# Nanobody substitutions against a bacterial ferredoxin

The starting design was a 113-residue nanobody (VHH) with no reliably modelled position on its target, a ferredoxin from the bacterial candidate phyla. All structures and binding effects described here were computed, and none was tested experimentally.

Target sequence: MDTEKIKIGKLMIDRNLCIGAASCIAVAPSTFELDPDNKAVLRRKAMPPTSDATARADLEDQGVDDEMLLLAAKSCPTQAIIVYDEEGKQIYP

Starting nanobody: EVQLVESGGGVVQPGGSLRLSCVASRIIDSLLLMAWYRQTPGNQRDWLATIIIRDITFYADSVKGRFTVSRDNAKNTVYLQMNSLRPEDTALYYCRDMLYDYWGQGTLVTVSS

Predicted structure:
Amino acid sequence: MDTEKIKIGKLMIDRNLCIGAASCIAVAPSTFELDPDNKAVLRRKAMPPTSDATARADLEDQGVDDEMLLLAAKSCPTQAIIVYDEEGKQIYP
Amino acid sequence: EVQLVESGGGVVQPGGSLRLSCVASRIIDSLLLMAWYRQTPGNQRDWLATIIIRDITFYADSVKGRFTVSRDNAKNTVYLQMNSLRPEDTALYYCRDMLYDYWGQGTLVTVSS
């Protein structure tokens, strides 16, 4: 049943937890990339990629499905991708 | 409630191969986000491999090139093919559904001469 849908407001990456598994990049390649330290970072419109909290509206690809972004976060074996809703509440992990 | 059941563990000599299976106790149409971990006594579970949508796979450096994860949705099963086994691969092996955070009970692999 698809009646409950997550609305993501922002994402953040905890660099201390990230081990460079790259699964998030394969799930959502228009949103995630690896930096020179082999850490996942968020691709942003007209700004350098960052691990810092990034509003959904500032992400490079606005066409990516929130369900796919959540899937990318869940694919991280160390749960390094932190997901917040539109009200700023952490919804994953 | 879905329960995951691992099987295929056993005793094998160094250099040998085993294939582990992870079957869901109820039908899951896609097994969308599945992973294998292993654990030795007194340690945390170590991530080994993940399989996601469209059979895209990822591996920890310690097993890359030796282990292969695969999926058969018709059988509601995920596999871990383990080749070139070493004594340090001895562990309890778990599958995990990362979407819903379900774990199996594990299957023991022992690599010894």

Residues are numbered sequentially along each chain, not by an antibody scheme. All substitutions were in the nanobody, and each candidate was built from and compared with the current lead, initially the starting design.

## 1. Ile56Ala + Phe58Trp

Neither CDR2 residue had assignable contacts in the unplaced starting design. Shrinking one and enlarging the other was disfavored by the calculation. The nanobody still had no settled position, so contacts could not explain the decline.

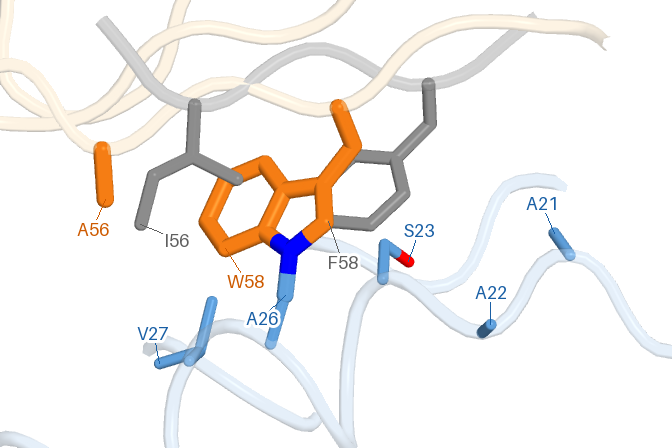
Ile56Ala + Phe58Trp near target Ala22, Ser23 and Ala26, with old side chains gray, new ones orange and target residues blue. The close-ups each come from a single predicted structure, whose polar contacts are dashed; the description keeps to bonds found in a majority of the models.

## 2. Met98Leu

Met98, in CDR3, likewise had no defined partner. With leucine there, the modelled interface improved, and this candidate became the current lead. The nanobody now took a definite position, with Leu98 against Ser75 in a target helix. Leucine is less flexible than methionine and may have offered a better-defined nonpolar surface.

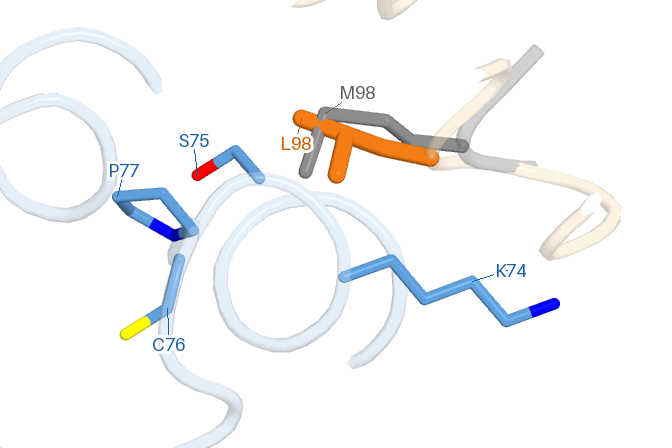
Met98Leu beside target Lys74, Ser75 and Pro77.

## 3. Ile52Val

Ile52, in CDR2, grazed target Ser23, Ala26, Val27 and Ser75. Valine was predicted to be strongly damaging, and the binding position became uncertain. Those light contacts may have mattered collectively, with one carbon fewer leaving a gap.

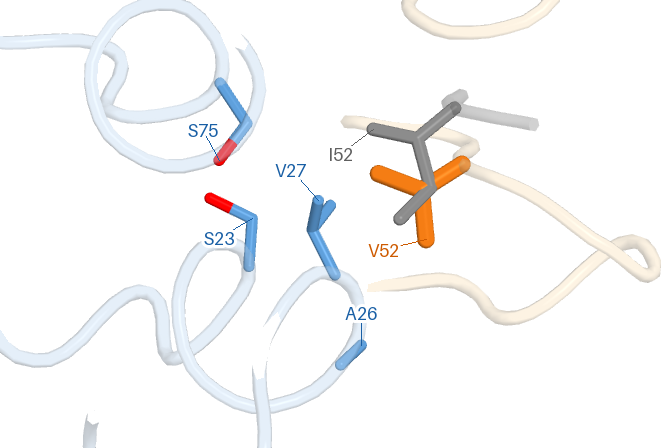
Ile52Val with target Ser23, Ala26, Val27 and Ser75.

## 4. Leu33Phe + Leu99Trp

Leu33, in CDR1, rested on target Leu71, Lys74 and Ser75, while the backbone of CDR3 Leu99 hydrogen-bonded to target Lys74. The candidate came out far behind in the prediction and could not be placed reliably. Two aromatic rings may have crowded this helix, though neither was tested alone.

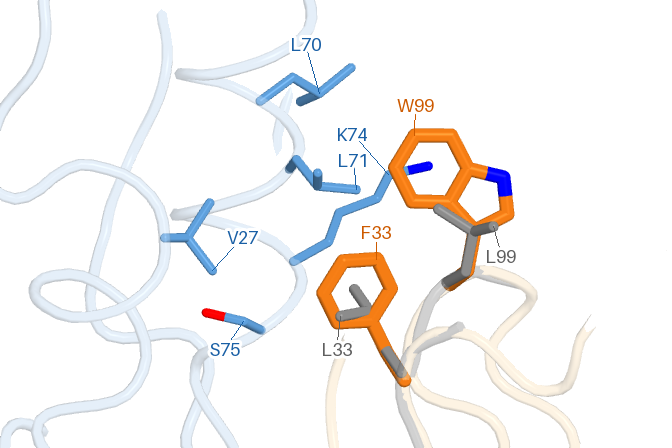
Leu33Phe + Leu99Trp near target Leu71, Lys74 and Ser75.

## 5. Ile52Val + Phe58Leu

Ile52 lightly touched target Ser23, Ala26, Val27 and Ser75, and Phe58 lay against target Ala22, Ser23 and Ala26. The pair was predicted to be advantageous and joined Leu98 in the current lead. Val52 packed against target Val27, and Leu58 kept the contacts with target Ala22 and Ser23. Since valine alone had fared badly, the smaller residue at 58 probably let CDR2 settle in a way that suited it.

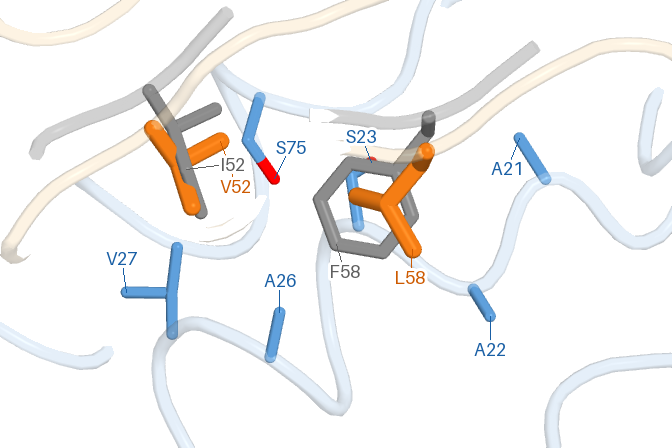
Ile52Val + Phe58Leu with target Ala22, Ser23, Ala26 and Val27.

## 6. Leu98Lys

Leu98 sat against target Ser75. The lysine variant was expected to be a much weaker binder, and no dependable arrangement emerged. A flexible, positively charged side chain was plausibly a poor replacement so close to target Lys74.

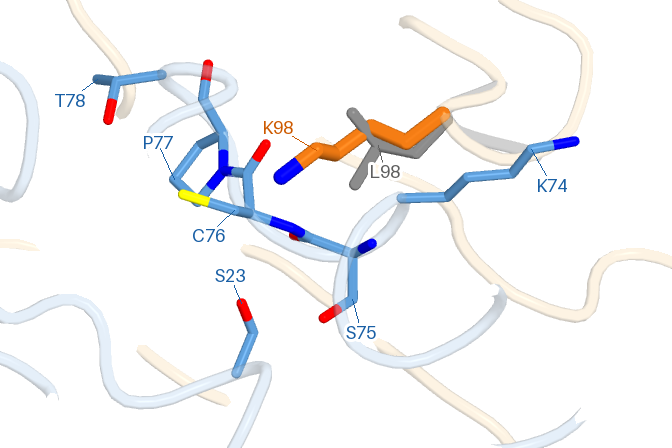
Leu98Lys, laid onto the earlier design's pose, near target Lys74, Ser75 and Pro77.

## 7. Leu33Thr

Leu33 covered target Leu71, Lys74 and Ser75. With threonine, the modelled interface deteriorated sharply and lost its defined geometry. The shorter, more polar side chain probably could not cover target Leu71 and the hydrocarbon stem of Lys74.

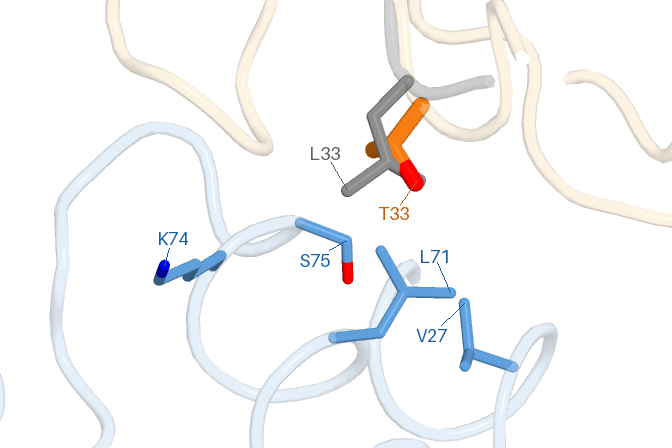
Leu33Thr facing target Leu71, Lys74 and Ser75.

## 8. Leu98Gln

Glutamine replaced the leucine that contacted target Ser75. The calculation strongly disfavored it and left the nanobody's placement unresolved. Glutamine is neutral, so charge alone could not account for the results at 98. The position seemed to need both leucine's nonpolar character and its shape.

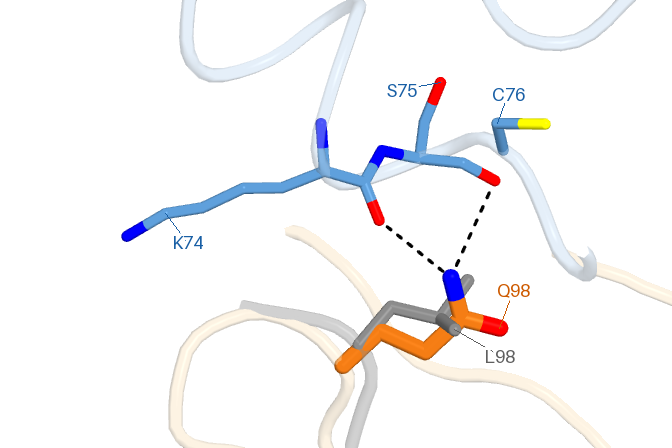
Leu98Gln next to target Lys74, Ser75 and Cys76.

## 9. Leu58Phe + Leu98Thr

Leu58 packed against target Ala22 and Ser23, and Leu98 against target Ser75. This candidate fell far behind in the prediction, with no stable placement. It both recreated the Val52 and Phe58 pairing of candidate 3 and put a small polar residue at 98, so either could have been responsible.

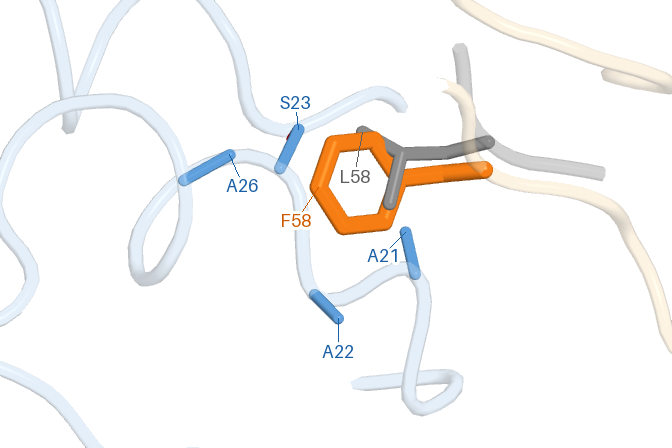
Leu58Phe near target Ala21, Ala22, Ser23 and Ala26.

## 10. Leu33Tyr + Leu99Val

Leu33 lay on target Leu71, Lys74 and Ser75, whereas Leu99 only brushed the first two. The combination was predicted to be severely damaging and gave no trustworthy complex. Tyrosine may have been too bulky at 33, but valine's share of the loss was unknown.

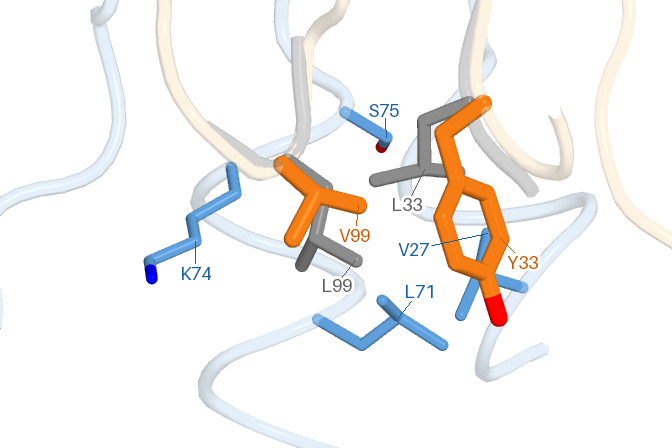
Leu33Tyr + Leu99Val, laid onto the earlier design's pose, near target Leu71, Lys74 and Ser75.

## 11. Leu58Phe + Tyr100Asn

Leu58 contacted target Ala22 and Ser23, and Tyr100, in CDR3, had no consistent partner. The result was expected to bind much more weakly, and its position was uncertain. Phe58 beside Val52 was again a likely cause, although asparagine could also have disturbed CDR3.

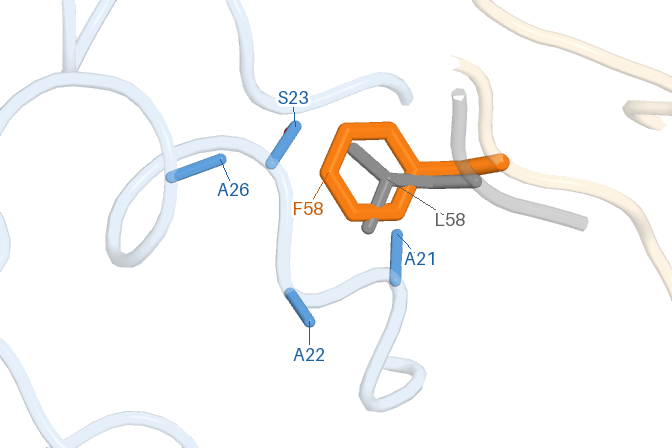
Leu58Phe with target Ala22, Ser23 and Ala26.

## 12. Ile53Pro

Ile53, in CDR2, made only glancing contact with target Val27 and Leu71. With proline, the modelled interface improved greatly, and the substitution was carried into the current lead. Pro53 touched the same residues just as lightly, but nanobody Leu58 gained packing against target Ala26. Proline restricts the backbone and may have held CDR2 in a better-fitting shape.

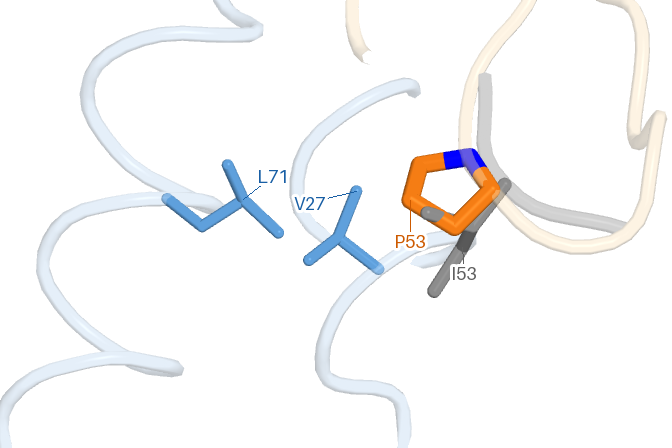
Ile53Pro near target Val27 and Leu71.

## 13. Leu99Met

Leu99 skimmed target Leu71 and Lys74. Methionine was predicted to be tolerated, with essentially no change, and was not carried forward. Met99 packed against both residues and made a backbone hydrogen bond to target Lys74, but nanobody Leu58 lost its packing on target Ala26. The gain and loss may have cancelled.

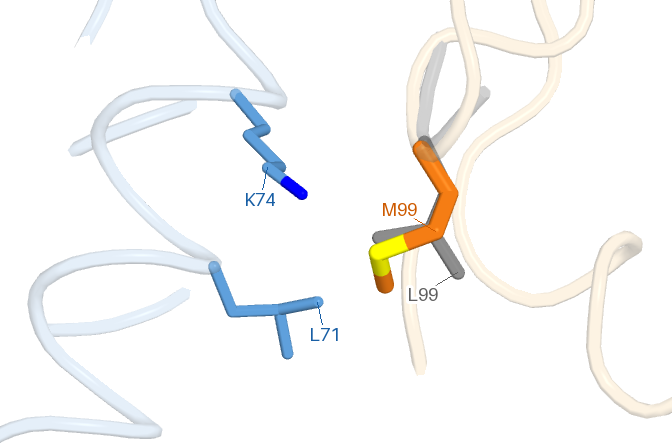
Leu99Met beside target Leu71 and Lys74.

## 14. Leu33Trp + Pro53Ile

Leu33 rested on target Leu71, Lys74 and Ser75, and Pro53 grazed target Val27 and Leu71. The calculation heavily disfavored the pair and found no convincing placement. Restoring Ile53 simply returned to candidate 5, which had a defined position, so its loss pointed to tryptophan, probably too large for this site.

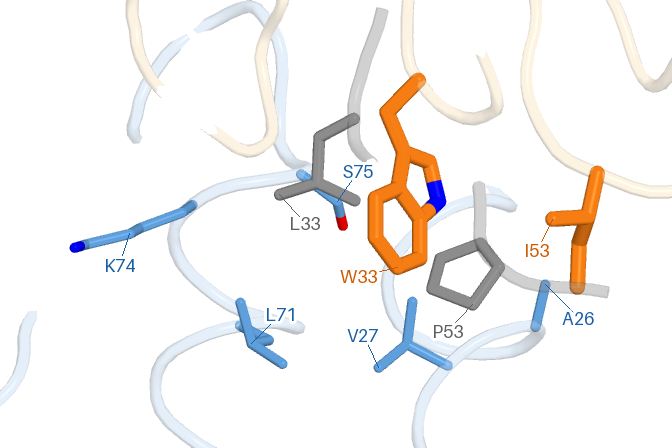
Leu33Trp + Pro53Ile with target Val27, Leu71, Lys74 and Ser75.

## 15. Thr50Ser

Thr50, in CDR2, had only slight contact with target Ser75. Serine came out far behind in the prediction. Ser50 hydrogen-bonded to the backbone of target Ala26, but with the nanobody sitting differently. Threonine's methyl group may have supported the earlier arrangement, and the new bond apparently did not compensate.

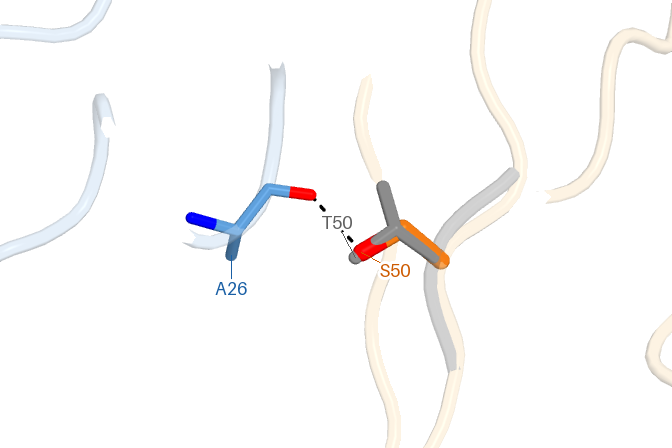
Thr50Ser near target Ala26, with the old binder laid onto the new pose.

## 16. Arg96Tyr

Arg96, in CDR3, hydrogen-bonded to the backbone of Pro77 in a target loop. Tyrosine was predicted to be highly damaging. Tyr96 found no lasting contact, and nanobody Leu58 no longer packed on target Ala26. Arginine's long, flexible hydrogen-bond donor probably reached a carbonyl that the rigid ring could not.

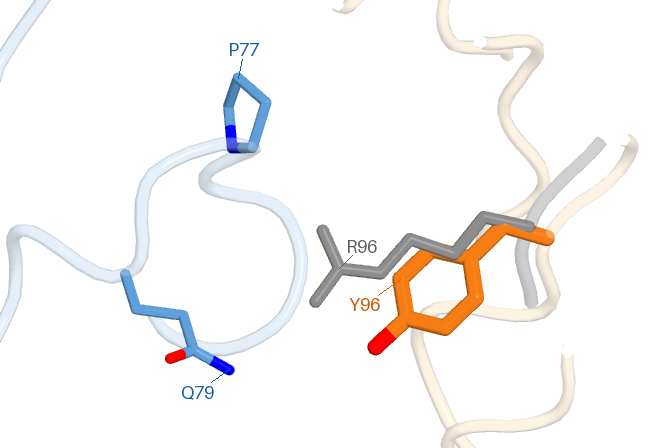
Arg96Tyr near target Pro77 and Gln79.

## 17. Leu32Val + Leu98Ile

Leu32, in CDR1, just reached target Leu71, while Leu98 packed against target Ser75. The candidate was expected to be a far weaker binder and lacked a reliable position. Both new side chains branch close to the backbone, which may have spoiled the fit, but their effects could not be separated.

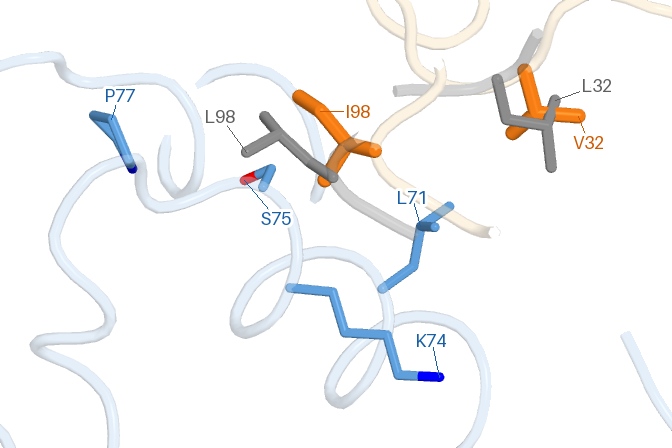
Leu32Val + Leu98Ile near target Leu71, Lys74 and Ser75.

## The final design and what the target wants

Candidate 12 was the best overall, carrying Ile52Val + Ile53Pro + Phe58Leu + Met98Leu. It came out far ahead of the starting design in the prediction, although confidence in its interface was only moderate.

Final nanobody: EVQLVESGGGVVQPGGSLRLSCVASRIIDSLLLMAWYRQTPGNQRDWLATIVPRDITLYADSVKGRFTVSRDNAKNTVYLQMNSLRPEDTALYYCRDLLYDYWGQGTLVTVSS

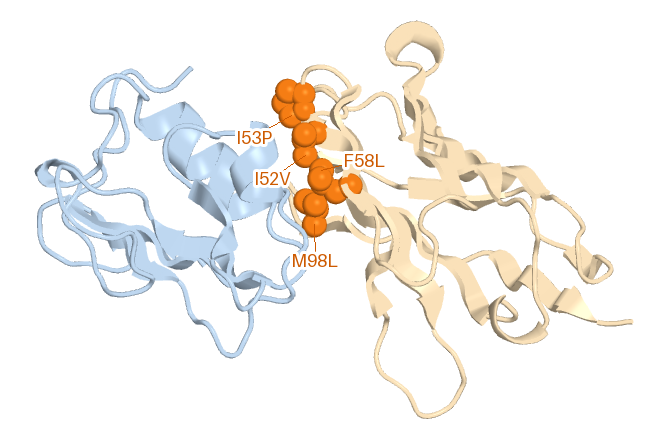
The final complex, with the target pale blue, the nanobody pale orange and the side chains that differ from the start as orange spheres.

The predictions favored medium-sized aliphatic side chains against the target's helices. Nanobody Leu33 covered target Leu71, Lys74 and Ser75, and nanobody Leu98 also met Ser75. In CDR2, Val52, Ile56 and Leu58 together covered target Ala22, Ser23, Ala26 and Val27, with Pro53 probably shaping the loop. Position 99 accepted leucine or methionine.

At the target's loops, the predictions favored keeping Arg96 as a hydrogen-bond donor to the backbone of target Pro77. Framework Tyr37 also bonded to that backbone, and framework Trp47 packed against target Ile19, Ala21 and Pro77, though neither was varied.

The calculations argued against threonine at 33, lysine or glutamine at 98, serine at 50 and tyrosine at 96. Aromatic residues at 33, and Phe58 alongside Val52, also appeared only in candidates predicted to be much weaker.